Side-chain replacements in a minibinder against a Vibrio N-acetyltransferase

The surface covered by the binder ran from the target's N-terminal helix across several strands to neighboring helices and loops. The target was an N-acetyltransferase from Vibrio, possibly one domain of it, and the binder had 70 residues. All structures and outcomes here were computed, and no affinity was measured.

Target sequence: MEYIQNYVPSKVAHWSKGYGTFIVALKSKPSQKIGYAGVELVPDSSFSDIRYALLPQYQGKGYAFEASKAVLNFTLESGFVSEVYGVAVIENLASEKLLRKLGMQESAERLYDSDDLVTLSAQTRI

Starting binder: GVVLEPSEENALEPLKTFLRTLGVDNPEEAATDPKVFDEAMEEVKKDYKKDKKKFQGMNLPPEILKFLKQ

Modelled complex:
């Protein structure tokens, strides 16, 4: 439980690296926060991966893709990260589909100690 | 469309938003009281075990998923 309690405060602190997690809000009503999307360093590694979640009523509308695309571009353009990973549980076909739509390609890298994951990545290729 | 706001200076809104995405009904209390937070996350774990498909619209860190699967 202690890791989970520190999960969000660590997201705020992560911005000292020059990239991190954004709050996603509606453009038409910026006071309406609908979720988050971001890229963060996996602890004790050199890998950074993309993560996102939206409130259920805002899913299936293209918002997660829009947010994740902007996050991916921001992070790769920042100069602090040359490769962004995306990791999905094999059963989570929606997440894998989104990662592929972002233009990510399959990677053999192992970011997490679990066997039920698919890993993709995108690089700065100027 | 959407706009993106960096979570640079205030952990409270990002934490409440995180809790809301997981279906927590009392995000303000859970975000400010560690005991309420722990209780809320145990309820999220129960929801996950009942209906994993509810969470498939998300890309959660595997460490969070590991907690939910316990």
């Amino acid at each position: 439980m202690e890791y989970i309690q520190n999960y969000v405060p660590s997201k705020v602190a992560h911005w000292s690296k020059g990239y991190g997690t954004f709050i996603v809000a509606l453009k038409s009503k910026p006071s309406q926060k609908i979720g988050y999307a971001g890229v963060e360093l996996v602890p004790d590694s050199s890998f950074s991966d993309i993560r996102y979640a939206l409130l259920p009523q805002y899913q299936g509308k293209g918002y997660a893709f829009e947010a994740s695309k902007a996050v991916l571009n921001f992070t790769l353009e920042s100069g602090f990260v040359s490769e962004v990973y995306g990791v999905a549980v094999i059963e989570n076909l929606a997440s894998e589909k989104l990662l592929r739509k972002l233009g990510m390609q399959e990677s053999a890298e192992r970011l997490y100690d679990s066997d039920d994951l698919v890993t993709l990545s995108a690089q700065t290729r100027i | 469309g959407v706009v993106l706001e960096p979570s640079e200076e205030n952990a409270l809104e990002p934490l409440k938003t995180f809790l809301r995405t997981l279906g927590v009904d009392n995000p303000e209390e859970a975000a400010t009281d560690p005991k309420v937070f722990d209780e809320a996350m145990e309820e999220v774990k129960k929801d996950y075990k009942k209906d994993k498909k509810k969470f498939q619209g998300m890309n959660l860190p595997p460490e969070i998923l590991k907690f939910l699967k316990q």

The binder's opening strand paired with a target strand, its first helix lay across the sheet, and a later loop reached target Tyr52 and Asn92. Each round made replacements in the best design so far and was compared with it.

Round 1 introduced V2F/L15T/F18E. Binder Val2, in the strand, had touched target Val24, Tyr63, Glu66 and Ala67. In the first helix, Leu15 had met target Val8, and Phe18 target Tyr7, Val8 and Tyr36. The predicted effect was positive, and all three were carried forward. Phe2 and Thr15 kept similar neighbors, while Glu18 hydrogen-bonded to target Tyr7 and formed a salt bridge with Lys11. A carboxylate plausibly suited these polar groups, though its contribution was not isolated.

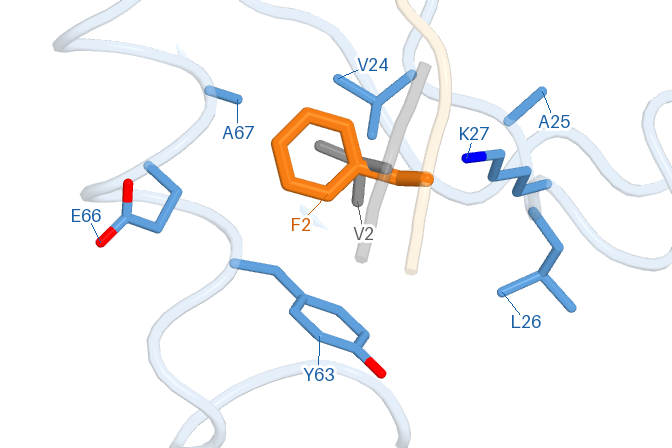
V2F near target Val24, Tyr63, Glu66 and Ala67, with the old side chain gray, the new one orange and target residues blue. Throughout, dashed lines are the polar contacts of just the one model drawn; the text goes by what most predictions agree on, which may be fewer bonds.

Round 2 tried F2V alone, where the ring lay against target Val24, Tyr63, Glu66 and Ala67. The calculation was indifferent, and Phe2 stayed. Valine reached the same residues and restored a backbone hydrogen bond to Glu66, suggesting that the previous gain came from the helix replacements.

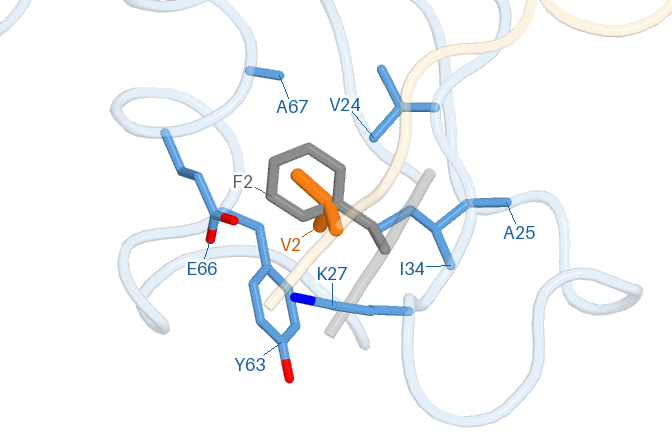
F2V beside target Val24, Tyr63, Glu66 and Ala67.

Round 3 combined F2E/V3S/G57N. Binder Phe2 occupied that same patch, Val3 paired with target Ala25 and touched Lys27, and the loop backbone at Gly57 bonded to target Asn92. The set was computed to be unfavorable and was dropped. Asn57 found target Gln59, but Glu2 and Ser3 hardly reached the target. Losing hydrophobic packing and strand pairing probably outweighed the new bond.

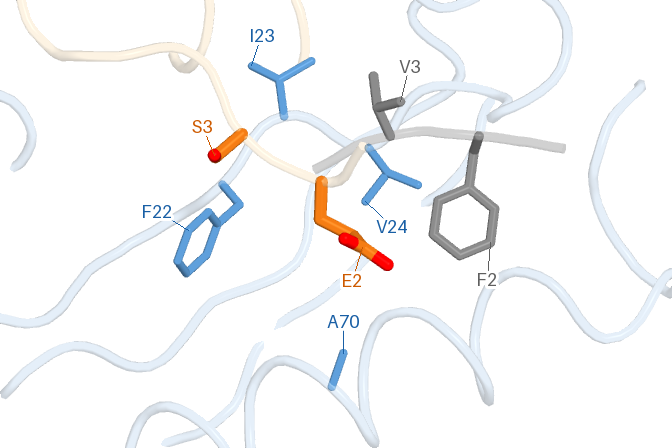
F2E/V3S near target Phe22, Ile23 and Val24, with the old binder overlaid on the new pose.

Round 4 made L4W/E18L/R20K. Binder Leu4 rested on target Phe22 and Val24, Glu18 engaged target Tyr7, Lys11 and Tyr36, and Arg20 grazed target Lys33 and Leu55. The calculation strongly disfavored the set. Lys20 touched Leu55, but Trp4 made little contact and Leu18 kept only Tyr7. The indole may have been too bulky, and leucine could not supply glutamate's polar bonds.

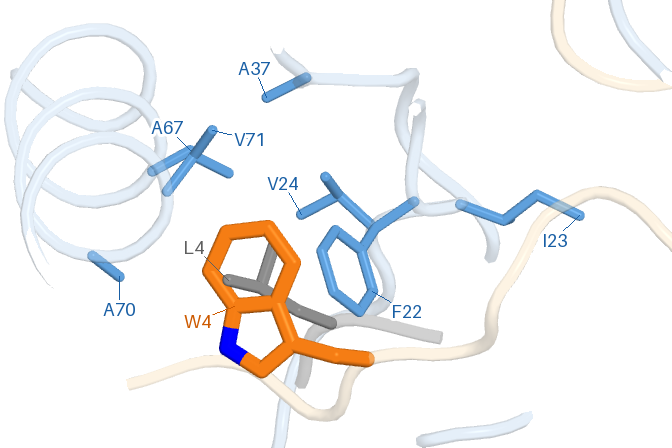
L4W near target Phe22, Ile23, Val24 and Ala67.

In round 5, E8R/E13D/D38E altered binder Glu8, a loop residue against target Trp15; Glu13, against target Ile23 and Lys33; and Asp38, a third-helix residue skimming target Ile4. The predicted effect was negative. Arg8 still met Trp15 and Glu38 reached target Met1, but Asp13 lost most of its contact, perhaps because it was too short.

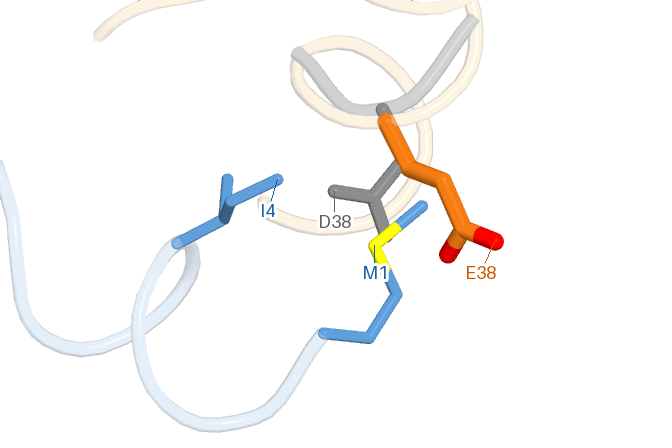
D38E beside target Met1 and Ile4.

Round 6 tested P34V/D38E/L60V. Binder Pro34, in the third helix, had no lasting target contact, Asp38 brushed target Ile4, and the loop residue Leu60 brushed target Tyr36 and Arg51. This was computed to be unfavorable. The binder docked differently, with Val60 against target Ala88, Val89 and Leu117, and neither Val34 nor Glu38 consistently engaged. The old contacts did not explain the move.

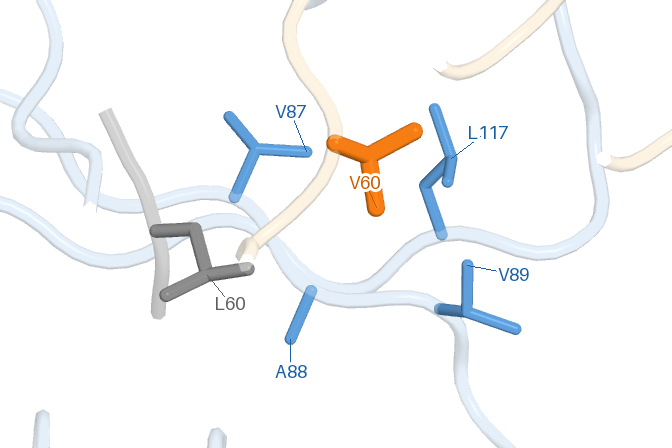
L60V near target Ala88, Val89 and Leu117, with the old binder overlaid on the new pose.

Round 7 brought P34L/F55V/F67W. Binder Pro34 stood clear of the target, Phe55 in the loop grazed target Asn92, and Phe67 in the last helix lay against target Tyr3 with a backbone bond to it. The predicted effect was strongly negative. In another altered pose, Leu34 met target Val8, Val55 bonded to Asn92 through its backbone, and Trp67 remained on Tyr3. Pro34 or Phe55 may have supported the binder's own shape.

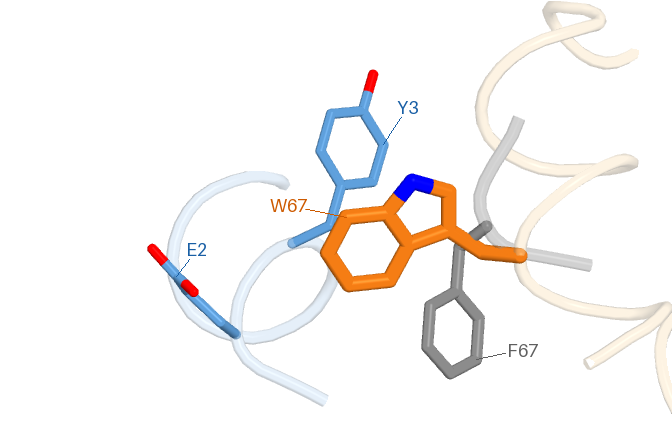
F67W beside target Glu2 and Tyr3.

Round 8 applied D38F/F67D to binder Asp38, which skimmed target Ile4, and Phe67, which lay on target Tyr3. The pair was disfavored by the calculation. Phe38 settled against Ile4, but Asp67 left Tyr3 and only grazed target Ser114, and binder Asn59 lost its bond to target Ser95. Exchanging an aromatic ring for a small charged group may have loosened this end.

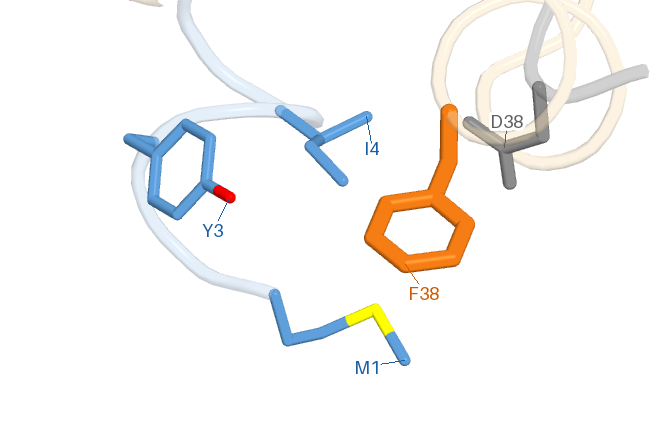
D38F beside target Met1, Tyr3 and Ile4.

Round 9 made P34Y/F37L/P61W. Binder Pro34 lacked a regular partner, nearby Phe37 touched target Ile4, and Pro61 in the loop touched target Tyr36 and Arg51. The result was computed to be highly unfavorable. The binder moved, placing Tyr34 on target Val8 and Val12, Leu37 on Val8, Ile23 and Tyr36, and Trp61 on Tyr112. Large rings in place of prolines possibly disturbed the backbone.

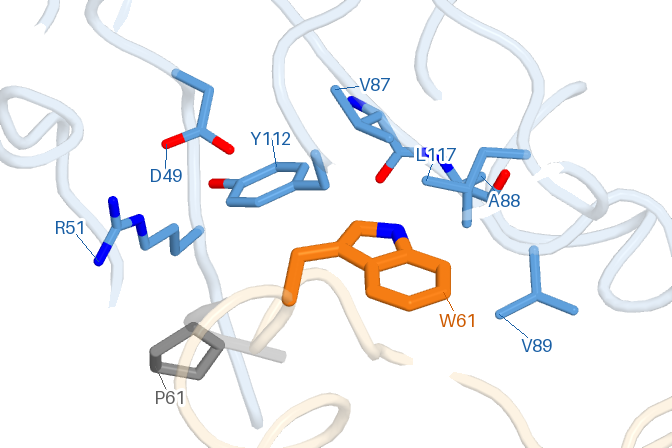
P61W near target Arg51, Val89, Tyr112 and Leu117.

In round 10, P14H/R20M changed the first helix, where Pro14 touched target Ile23 and Arg20 skimmed target Lys33 and Leu55. The predicted effect was neutral, and neither was kept. His14 additionally reached target Lys11 and Thr21, and Met20 rested on Leu55, so broader contact did not by itself bring a gain.

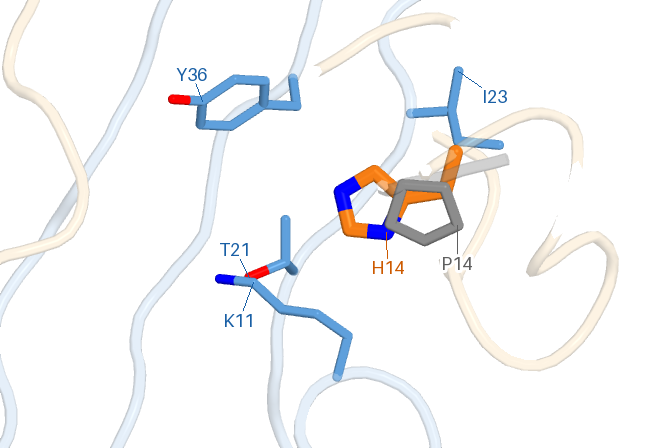
P14H among target Lys11, Thr21, Ile23 and Tyr36.

Round 11 tried Q56S, at a binder loop residue hydrogen-bonded to the backbone of target Glu91. The calculation showed no real preference, and Gln56 stayed. Serine lost the bond and only brushed target Asn92, implying that the bond contributed little.

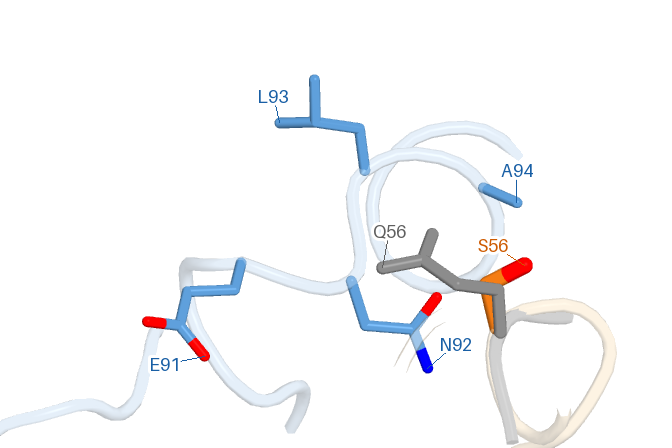
Q56S beside target Glu91, Asn92 and Leu93.

Round 12 combined V3Y/M58N/P62Y. Binder Val3 lay on target Ala25 and Lys27, Met58 in the loop met target Ala53 and Asn92, and Pro62 in the last helix met target Tyr112. The set was heavily disfavored by the calculation. Binder Tyr3 kept its strand pairing and Tyr62 added target Pro43, but the pose shifted. Asn58 took up a backbone bond with target Val87, while binder Asn59 lost its bonds to Tyr52 and Val87. That disrupted loop anchor was a likely cause.

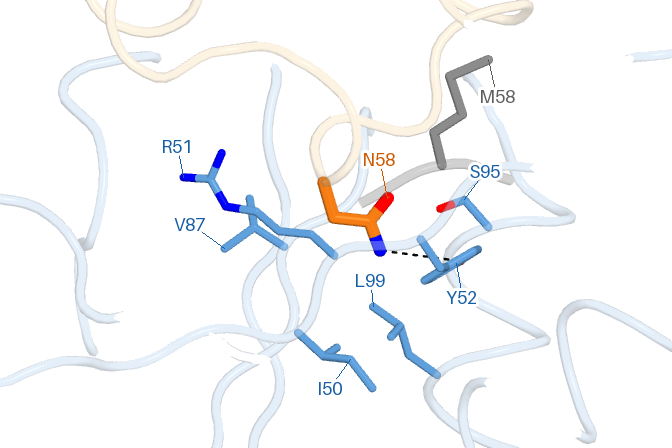
M58N near target Tyr52, Val87 and Ser95, with the old binder overlaid on the new pose.

Round 13 introduced E8G/T15L, where binder Glu8 had touched target Trp15, and Thr15 target Val8. The pair was computed to be favorable and was carried forward. Gly8 made only faint contact, while Leu15 lay against target Tyr3, Ile4 and Tyr7. Binder Glu18 gained a bond to Tyr3 and lost its salt bridge to Lys11. A more flexible loop may have let leucine settle against this hydrophobic face, though the replacements were not separated.

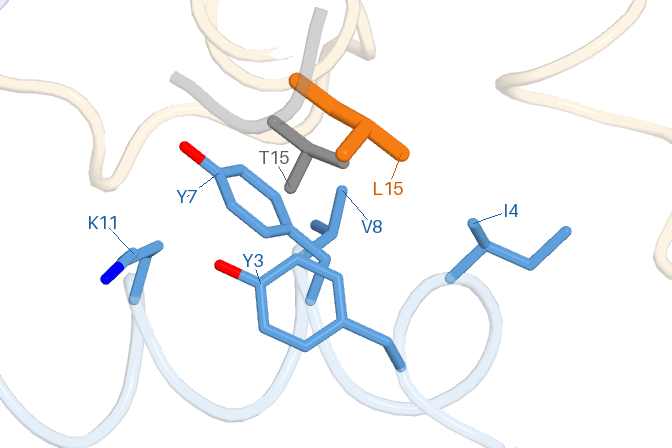
T15L among target Tyr3, Ile4, Tyr7 and Val8.

Round 14 made P14L alone, at a binder residue now touching target Tyr7 and Ile23. It was favored by the calculation and retained. Leu14 also reached target Lys11, Thr21 and Tyr36, and binder Asn10, Ala11 and Glu13 gained contacts. Its nonpolar side chain probably filled this site better than compact proline or, in an earlier background, polar histidine.

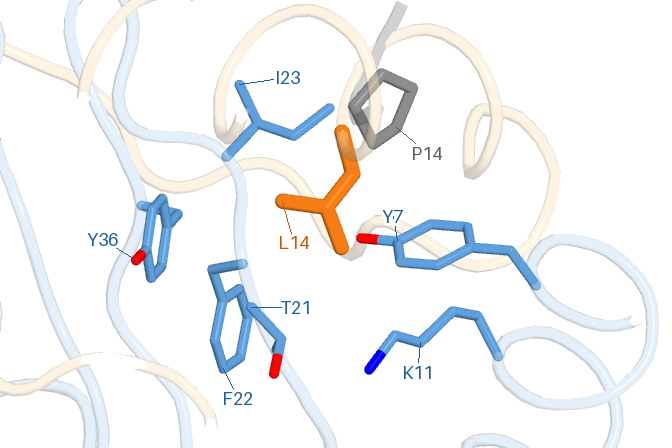
P14L among target Tyr7, Lys11, Thr21, Ile23 and Tyr36.

Round 15 tested L4V/T32Q/G57E. Binder Leu4 sat on target Phe22 and Val24, Thr32 in the second helix grazed target Ile4, and Gly57 bonded to target Asn92. The computed outcome was essentially unchanged, and the set was not adopted. Val4 touched target Phe22 and Ala67, Gln32 stayed peripheral, and Glu57 reached target Gln59 and Gly60. A smaller aliphatic residue seemed adequate in the strand.

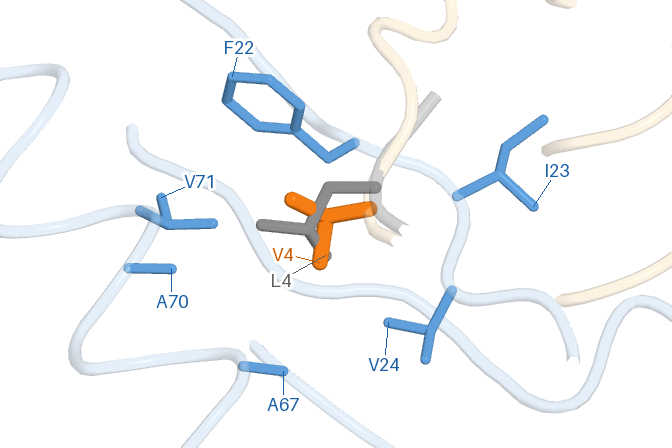
L4V near target Phe22, Val24 and Ala67.

In round 16, S7E/L12M replaced binder Ser7, hydrogen-bonded to target Trp15 and Thr21 just beyond the strand, and Leu12, which skimmed target Val8. The predicted effect was negative. Met12 leaned on Val8, but Glu7 merely rested against Trp15, without serine's bonds. The short hydroxyl side chain probably fitted where glutamate could not.

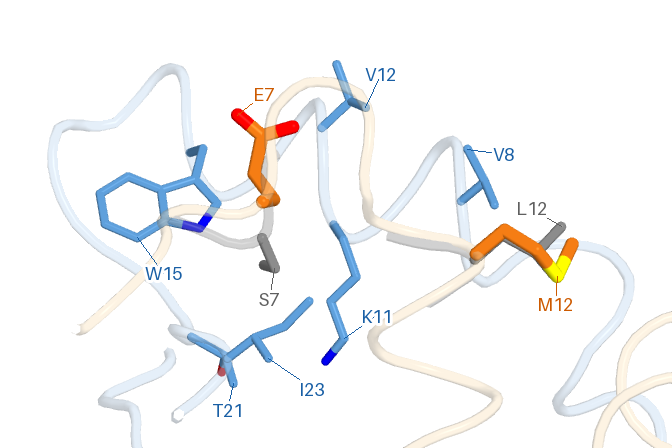
S7E/L12M near target Val8, Trp15 and Thr21.

Round 17 tried E5Q/G57S. Binder Glu5 paired with the backbone of target Ile23 and formed a salt bridge with Lys33, and Gly57 bonded to target Asn92. The calculation leaned neither way, so the best design so far stood. Gln5 kept the pairing and hydrogen-bonded to Lys33 and Pro30, while Ser57 bonded to target Gln59. The charge appeared dispensable.

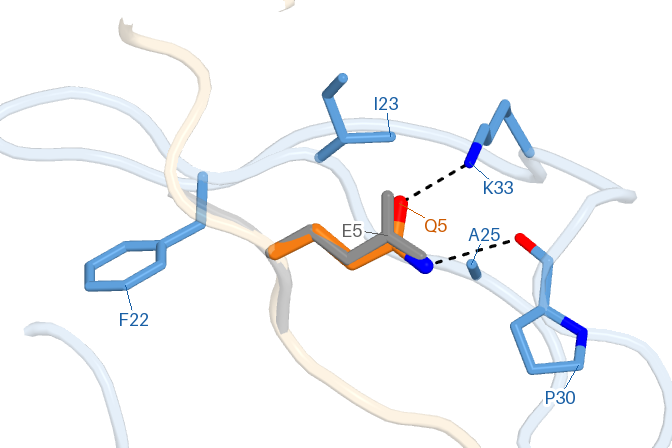
E5Q beside target Ile23, Pro30 and Lys33.

Round 18 made F2V/T17V/D33N. Binder Phe2 touched target Val24, Glu66 and Ala67, Thr17 in the first helix touched target Gly35, and Asp33 in a loop grazed target Ile4. The predicted effect was neutral, and none was kept. Val2 added target Tyr63 and a backbone bond to Glu66, while Val17 and Asn33 kept the same neighbors, as expected of conservative changes.

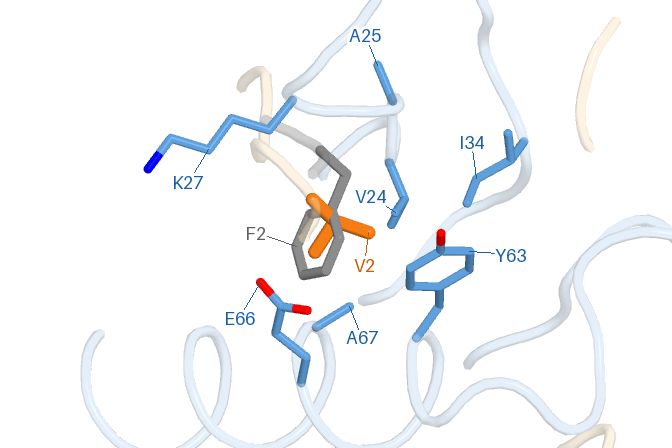
F2V near target Val24, Tyr63, Glu66 and Ala67.

The best design overall came from round 14, with net replacements V2F/E8G/P14L/F18E. It was computed to be far more favorable than the start, with a confidently predicted interface.

Final binder: GFVLEPSGENALELLKTELRTLGVDNPEEAATDPKVFDEAMEEVKKDYKKDKKKFQGMNLPPEILKFLKQ

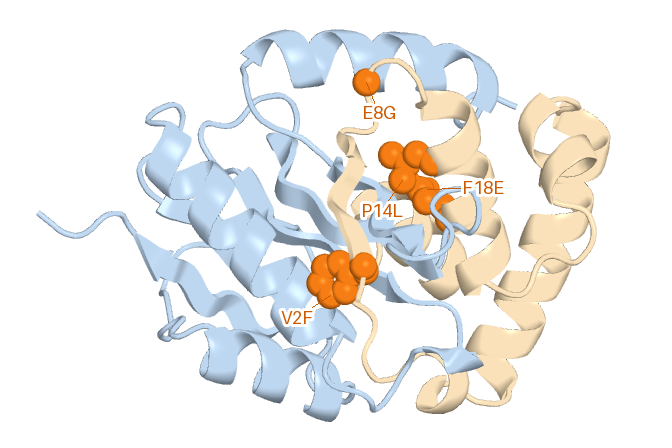
The final complex, with the target pale blue, the binder pale orange and side chains differing from the start as orange spheres.

The predictions favored a binder strand paired along target Thr21 to Lys27, with phenylalanine or valine at binder position 2, valine at 3, leucine or valine at 4, glutamate or glutamine at 5, and serine at 7. In the first helix, they favored leucine at 14 between target Tyr7, Ile23 and Tyr36, the best isolated gain. Leucine at 15 together with glycine at 8, and glutamate at 18 bonding to target tyrosines, belonged to favored combinations. Binder Asn59 anchored the loop to target Tyr52, Val87 and Ser95, while positions 56 and 57 accepted some polar alternatives.

The predictions argued against charge at binder positions 2 and 7, great bulk at 4, shortening Glu13, disturbing the loop around Met58 and Asn59, and replacing Pro34, Pro61, Pro62 or Phe67. Each of these warnings came from combined replacements, so individual blame remained uncertain.